The target is an ACT domain-containing protein from Streptomyces: MEHIRLTVTLRPGHGTLARLATTLNNHHVRDLAYTSAPADTARAVVHVPLPDAVRAQHKLRRMVDVIDVTLD

The starting binder is an antibody Fv: VH: QVQLVQSGAEVRKPGASVKVSCKASGDTSEFYSISWVRQAPGQGLEWMGGIFPVFGFANYAQAFQGRVTITANESTSTAYMELSSLRSEDTAIYYCARKEFFRIGEIYWGAGTLVTVSS VL: DIQMTQSPSTLSASIGDRVTITCRASEGIGYSLAWYQQKPGKAPKLLIYKADELQSGAPSRFSGSGSGTDFTLTISSLQPDDFATYYCQQYDFYPLTFGGGTKLEIK

Predicted starting complex, target first:
């Protein structure tokens, strides 16, 4: 199965990682890494199957914590 | 490799409450959801709500908002659904379903709990 | 909330028939659709997920297709074990929602 990387820029805060995980819980996520990023932001790198990528991006962009989501 | 054991059948009068339990045995993963789904006699499946126990976060279907409370006790691997202000139309089989995060095909169902509401 | 409209509500068919059941979502859900089979007195059994992925152990005569709002479940050659009620369910957004069901009966 071909996987696509989503790079998510988030506003860090209470519950941000929990909301990220629950937003994605019904997708076949291969891996998810959540780290600090410059300018008081957080970054998540998520790998999902190609068929899930656009939908996952759409759902993530609806999160209040999410600043940006890019696909590679 | 996960089994879900639900509490036994319940009989209640209108206006009362009922609390049904769903205990998991087998794997002890922390990242899962528990859903509660009911089915009235001769009727379809109706999702009532669910919980993400590791986060303590619950979601409810609009039809049950205000009447249903879903909770979980991680130390006993048990989820609970409490339905209040019971009516005869709440007579149904109540199922719990457990799904692992990130794996849609890994879902486990309880055998169901019959709740009968009659005067 | 996403409404799932399933049709037909009842379907009569003979062994060997090709059977198609449809499910329509009130808004786009991508591929986030499951099909369940349920027999009387039993919990629902997952048959298909991601619209077209056959669950391990499910018979190969079952297939699913569709994306967005329109989905189908097909049984290529109906067998006696297939007389049951079938439900679609979207899992794209909470609250999760089921279709009204299709009761598949012997003709």
């Amino acid at each position: 199965m071909e996987h696509i990387r989503l790079t998510v820029t988030l506003r860090p805060g209470h519950g941000t990682l929990a909301r990220l995980a629950t937003t994605l819980n019904n997708h076949h996520v291969r891996d998810l890494a959540y780290t600090s990023a410059p300018a008081d932001t957080a970054r998540a790198v998520v790998h999902v199957p190609l068929p899930d990528a656009v939908r996952a991006q759409h759902k993530l962009r609806r999160m209040v914590d999410v600043i940006d989501v890019t696909l590679d | 490799q996960v089994q879900l054991v639900q509490s036994g059948a319940e009989v209640r009068k209108p206006g009362a409450s009922v609390k049904v339990s769903c205990k998991a045995s087998g794997d002890t993963s922390e990242f899962y959801s528990i859903s509660w789904v009911r089915q009235a006699p001769g009727q379809g499946l109706e999702w009532m709500g669910g919980i993400f126990p590791v986060f303590g976060f619950a979601n409810y279907a609009q039809a049950f908002q205000g009447r249903v409370t879903i909770t979980a006790n991680e130390s006993t691997s048990t989820a609970y659904m409490e339905l209040s202000s019971l009516r005869s139309e709440d007579t149904a089989i109540y199922y719990c379903a457990r799904k692992e995060f990130f794996r849609i095909g890994e879902i486990y169902w309880g055998a169901g709990t019959l709740v009968t509401v009659s005067s | 909330d996403i409404q799932m409209t399933q049709s037909p509500s009842t379907l009569s068919a003979s062994i060997g028939d090709r059977v198609t059941i449809t499910c329509r979502a009130s808004e786009g859900i991508g591929y986030s659709l499951a099909w369940y089979q349920q027999k009387p007195g039993k919990a629902p059994k997952l048959l298909i997920y991601k619209a077209d992925e056959l669950q391990s152990g499910a018979p190969s005569r079952f297939s699913g297709s569709g994306s967005g709002t329109d989905f189908t479940l097909t049984i290529s050659s109906l067998q006696p074990d297939d007389f049951a009620t079938y439900y679609c369910q979207q899992y794209d957004f909470y609250p999760l929602t089921f279709g009204g069901g299709t009761k598949l009966e012997i003709k």

Binder residues are marked HC (heavy chain) or LC (light chain) and numbered sequentially along each chain. All others belong to the target. The heavy chain covers a helix bearing A18, A21 and T22 and the following loop, N25 to V29. The light chain shares that loop and reaches a second helix bearing D52, R55, K59 and R62. Structures and outcomes alike are computed, not measured, with each effect inferred by comparing predicted interfaces. Every mutant is built from and compared with the baseline, the best design so far.

The first mutant is HC F55L, at a CDR-H2 ring that rests on A18, A21 and T22. The edit is predicted to be deleterious and is dropped. Leucine keeps A18 and A21 but loses T22, perhaps because it covers less of the helix in this pose.

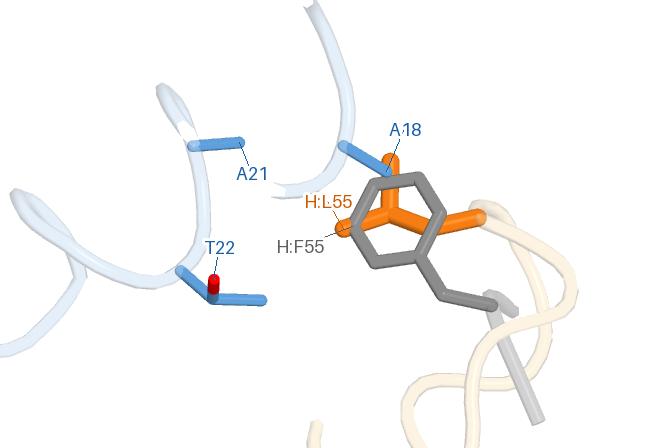
HC F55L beside A18, A21 and T22, with the old side chain gray, the new one orange and target residues blue. In every panel, a dashed line is a polar contact in that particular model; the text follows the consensus of the predictions, so the two can differ.

LC I29V and LC G30Y alter neighboring CDR-L1 residues that only graze R55. The pair is expected to help, and both edits enter the baseline. LC V29 has no steady contact, while LC Y30 lies against R55, and the backbone hydrogen bond from LC G28 to R55 disappears. An aromatic ring suits arginine's flat, charged tip and may repay that loss, although the edits are not tested separately.

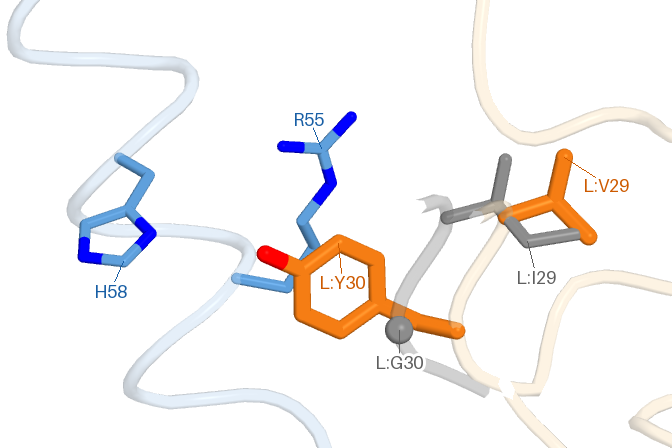
LC G30Y and LC I29V near R55 and H58.

HC F102I changes a CDR-H3 residue that nestles against L24, N25 and V29 and hydrogen bonds through its backbone to N25 and H28. This mutant is far less likely to bind, by the model, and no reliable complex emerges. Isoleucine is hydrophobic too, but its branched shape probably cannot fill the ring's place or support the same backbone pairing.

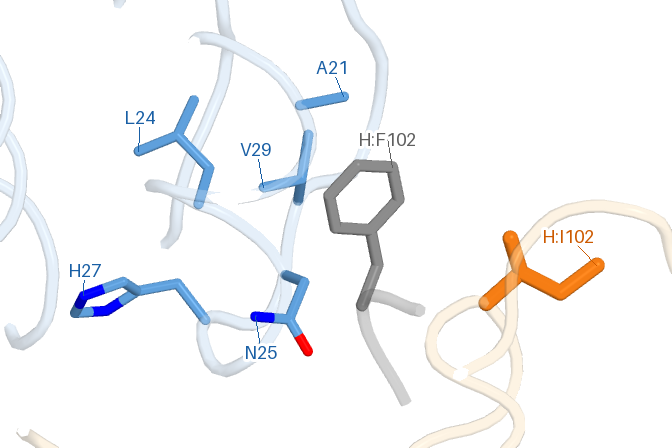
HC F102I laid onto the baseline pose, with L24, N25 and V29.

HC F101L and HC F102Y come together. HC F101 covers A21, T22 and N25, beside the ring that reaches L24 and V29. The combination is predicted to be strongly deleterious, and its placement is uncertain. Leucine may cover too little of the helix, or the tyrosine hydroxyl may suit its nonpolar neighbors poorly.

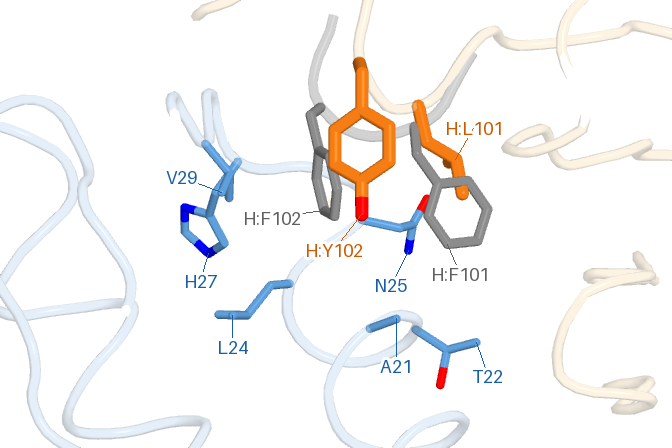
HC F101L and HC F102Y overlaid on the baseline pose, near A21, T22, L24 and N25.

Further along CDR-H3, HC I104H replaces a side chain that leans on N26 and H28. It is expected to hurt badly, leaving no dependable pose. Although these target residues are polar, their faces seem to prefer an aliphatic partner to a polar ring.

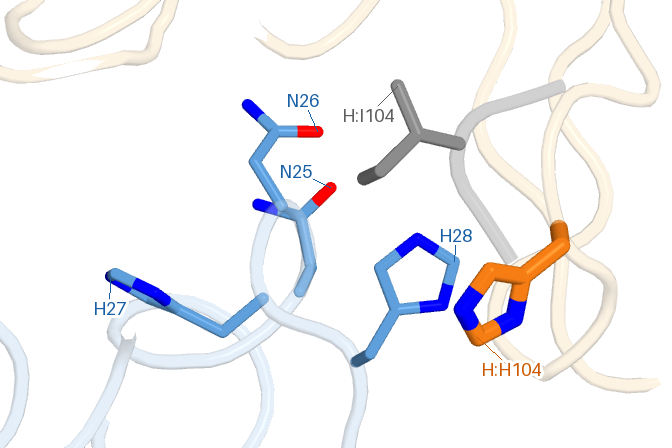
HC I104H placed on the baseline pose, beside N26 and H28.

The next mutant combines HC F102Y, at the contact with L24, N25 and V29, and LC Y91F, in CDR-L3. LC Y91 touches N26 and hydrogen bonds to it through its backbone. Binding becomes much less likely, by the model, with no trustworthy arrangement of the complex. Both mutants containing HC F102Y fare poorly, which casts suspicion on the added hydroxyl, but neither isolates it.

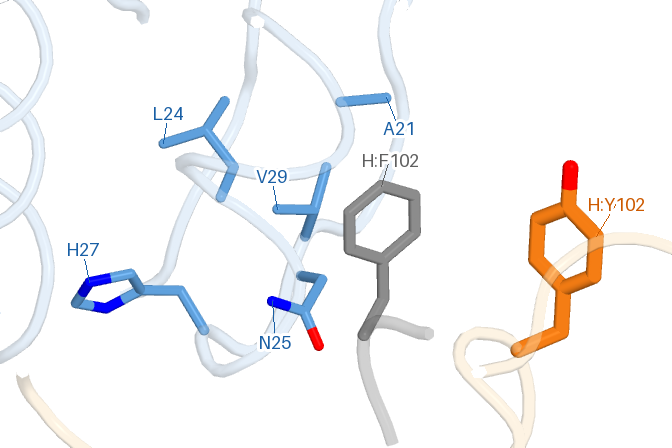
HC F102Y superimposed on the baseline pose, with L24, N25 and V29.

LC Y31D and LC F93E exchange aromatic residues for acids. LC Y31 rests on P51, while LC F93 only brushes R62 in the current baseline. Together they are predicted to be beneficial, and both are kept. LC D31 largely lets go of P51, but LC E93 forms salt bridges with R55 and R62. HC F102 also gains a backbone hydrogen bond with V29, and HC I104 reaches H27. Matching an acid to the basic face of the helix is a plausible source of the gain.

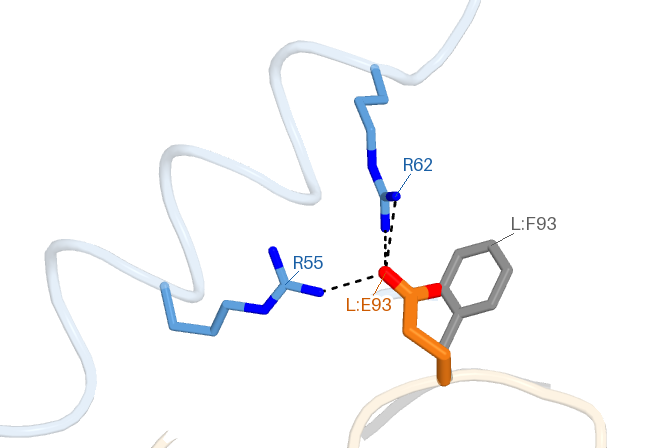
LC F93E with R55 and R62.

HC F101W enlarges the ring over A21, T22 and N25. It comes with LC D92Q, at an aspartate that forms salt bridges with R55 and K59 and a backbone hydrogen bond to K59. This pair is expected to hurt severely, and the model cannot place the mutant with confidence. Tryptophan may be too bulky, and neutral glutamine cannot form salt bridges, so either edit could be responsible.

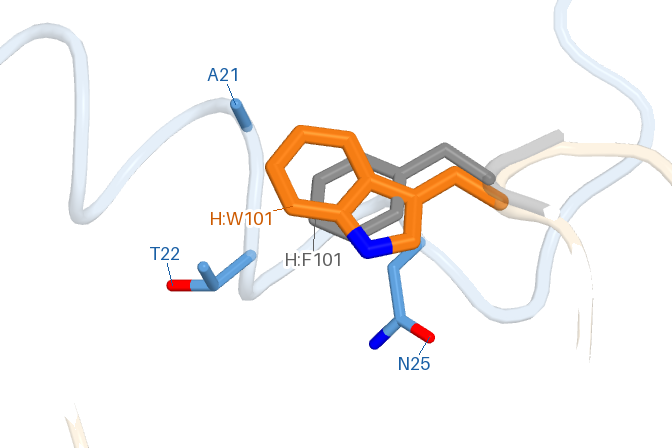
HC F101W beside A21, T22 and N25.

HC F52L alters a CDR-H2 ring lying on T22 and N25, and LC K50I alters a CDR-L2 lysine that touches H28 and pairs with D52. The predicted effect is strongly deleterious, with no convincing pose. The smaller leucine may weaken packing, while isoleucine offers D52 no countercharge. Their shares cannot be separated.

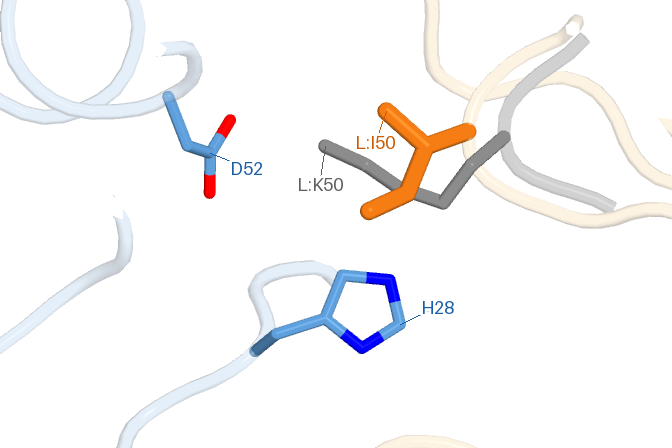
LC K50I near H28 and D52.

HC F102R and LC Y30Q put polar side chains in place of the ring against L24, N25 and V29 and the ring against R55. By the model, this mutant is far less likely to bind, and its position is unresolved. A charge beside leucine and valine is probably costly, and glutamine gives R55 no aromatic face.

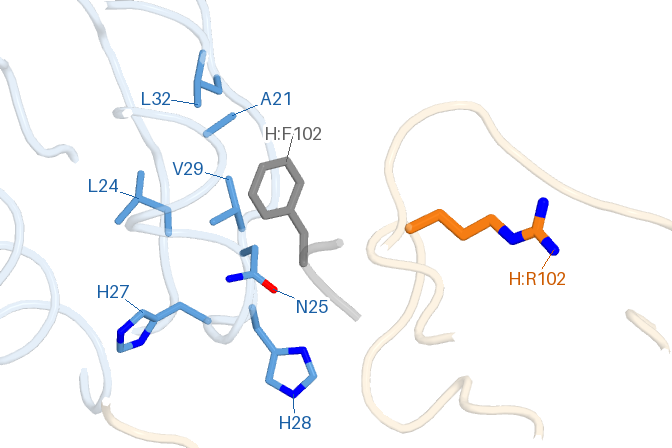
HC F102R set on the baseline pose, among L24, N25, V29 and L32.

HC F102L changes the contact with L24, N25 and V29 on its own. The edit is expected to hurt greatly and yields no reliable pose. Leucine fares like isoleucine, suggesting that this position needs phenylalanine's size and flat shape as well as its hydrophobicity.

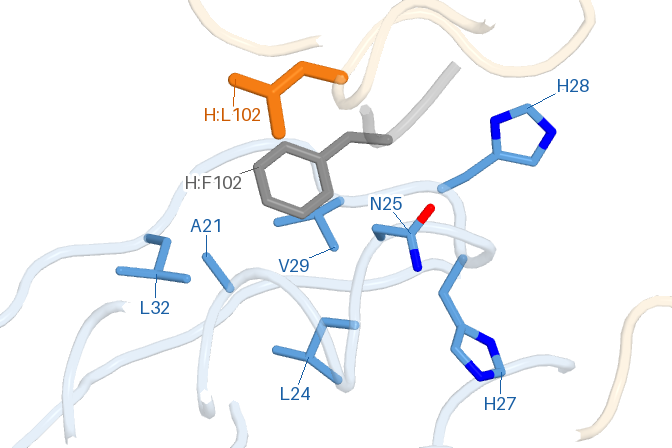
HC F102L laid onto the baseline pose, among L24, N25, V29 and L32.

HC F55L now returns on a baseline carrying the light chain edits, where the phenylalanine still rests on A18, A21 and T22. This time it is predicted to be beneficial and is adopted. Leucine contacts A18, R19 and T22, while HC F31 takes over A21. HC K99 loses its hydrogen bond to the N25 backbone, and HC F102 loses its bond with V29. Unlike in the first attempt, T22 stays covered, so the edit's value seems to depend on how the surrounding interface settles.

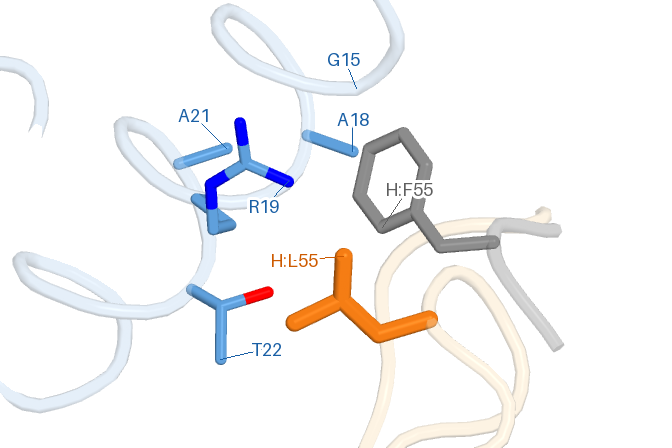
HC F55L with A18, R19, A21 and T22.

HC I104R and LC Y30I change the isoleucine against N26, H27 and H28 and the tyrosine against R55. A large deleterious effect is predicted, and no credible pose is found. Arginine may suit this loop as poorly as histidine does, but the removal of the ring from R55 could also matter.

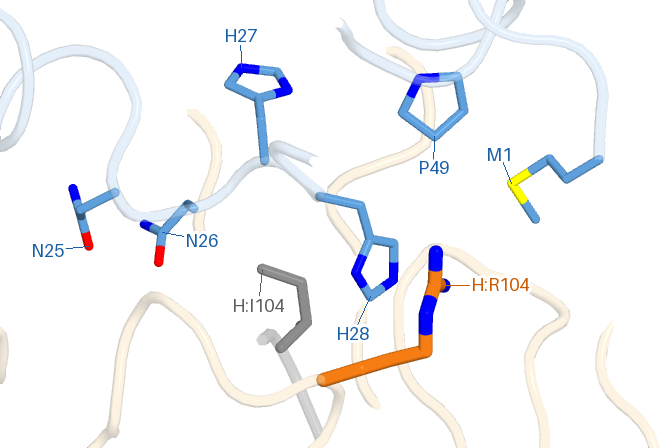
HC I104R overlaid on the baseline pose, near N26, H27 and H28.

HC F57Y adds a hydroxyl to a CDR-H2 residue with no lasting target contact. The edit is predicted to be neutral, and the baseline stands. Tyrosine also stays clear of the target, which probably explains the indifference.

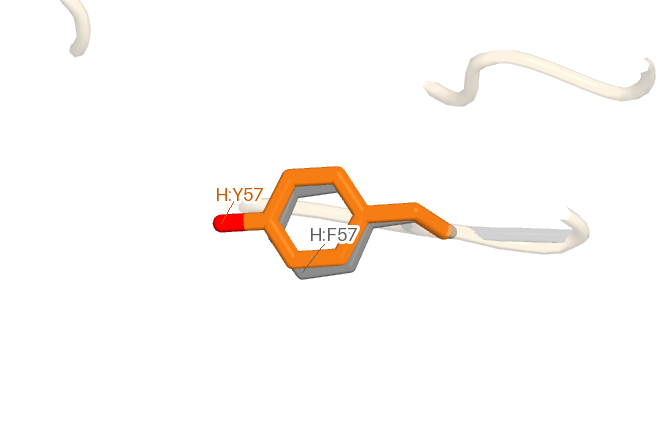
HC F57Y, with no target residue close enough to draw.

HC E106R reverses the charge of a CDR-H3 residue that likewise makes no steady contact. The mutant is more likely to bind, by the model, and becomes the baseline. The arginine does not engage the target, but HC K99 now hydrogen bonds to N25, including its backbone, and framework residue LC Y49 meets H28. Meanwhile HC F102 loses its backbone bond to H28, and HC I104 leaves H27. The effect appears indirect, and these contacts do not establish its cause.

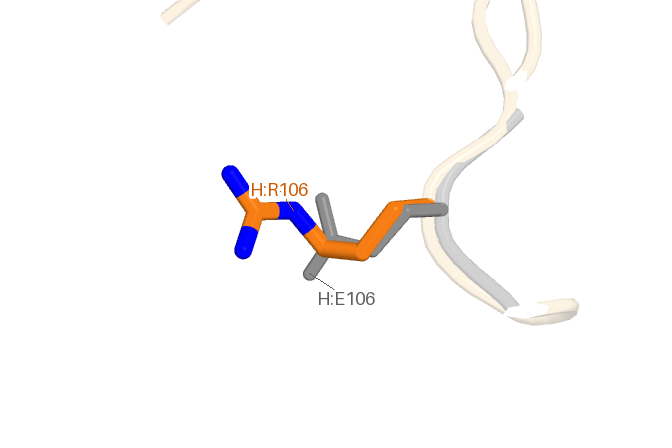
HC E106R, with no target residue near enough to show.

LC D31Y restores the original tyrosine in place of an aspartate that sits near the like charge of D52. The predicted effect is neutral, so the aspartate stays. Tyrosine regains P51 and removes the apparent repulsion, yet neither change registers as a benefit. This suggests that LC F93E supplied the earlier gain, although the baseline has changed since then.

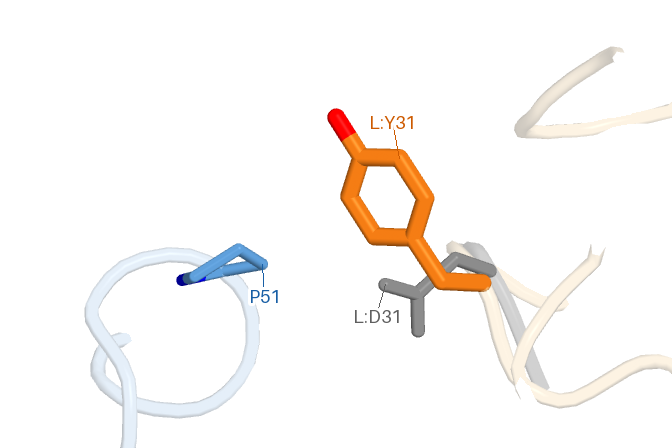
LC D31Y beside P51.

HC V54E places an acid where a CDR-H2 valine touches A18, and HC K99G removes the CDR-H3 side chain that hydrogen bonds to N25 and N26. The pair is expected to hurt substantially, and the pose is uncertain. A charge against alanine, the lost hydrogen bonds or a floppier loop could each contribute.

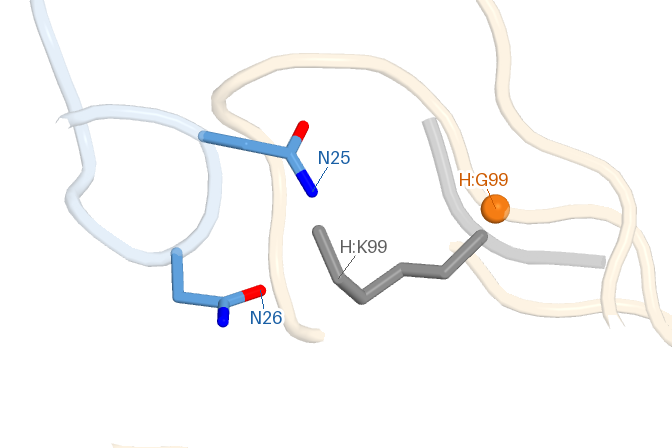
HC K99G next to N25 and N26.

The best design carries HC F55L and HC E106R together with LC I29V, LC G30Y, LC Y31D and LC F93E. It is far more likely to bind than the starting Fv, by the model, and its interface is predicted with confidence.

Its sequence is: VH: QVQLVQSGAEVRKPGASVKVSCKASGDTSEFYSISWVRQAPGQGLEWMGGIFPVLGFANYAQAFQGRVTITANESTSTAYMELSSLRSEDTAIYYCARKEFFRIGRIYWGAGTLVTVSS VL: DIQMTQSPSTLSASIGDRVTITCRASEGVYDSLAWYQQKPGKAPKLLIYKADELQSGAPSRFSGSGSGTDFTLTISSLQPDDFATYYCQQYDEYPLTFGGGTKLEIK

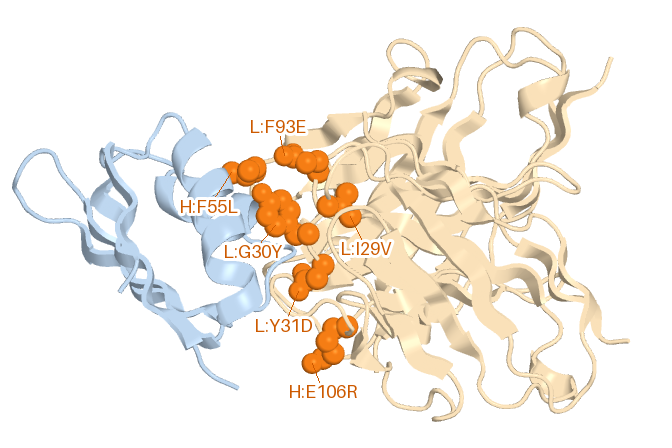
The final complex, with the target pale blue, the binder pale orange and side chains that differ from the start as orange spheres.

Against the first helix and its loop, the predictions favor closely fitted nonpolar side chains. The clearest preferences are phenylalanine at HC 102, against L24, N25 and V29, and isoleucine at HC 104, against N26 and H28. Phenylalanines at HC 52 and HC 101 cover T22 and N25, and leucine suits HC 55 in the right background. Hydrogen bonds from HC K99, LC Y91 and LC Y94 hold the asparagines of the loop.

Against the second helix, the predictions favor complementary charge: acids at LC 92 and LC 93 for R55, K59 and R62, and lysine at LC 50 for D52, along with an aromatic ring at LC 30 for R55. These preferences, like those at HC 52, HC 99 and HC 101, rest on paired edits and are less certain. Away from direct contact, arginine is favored over glutamate at HC 106, while LC 31 and HC 57 tolerate the alternatives tried. The changes to avoid are aliphatic replacements for HC F102, polar side chains at HC 104 and, more tentatively, any edit that strips a charged or hydrogen-bonding partner from the target.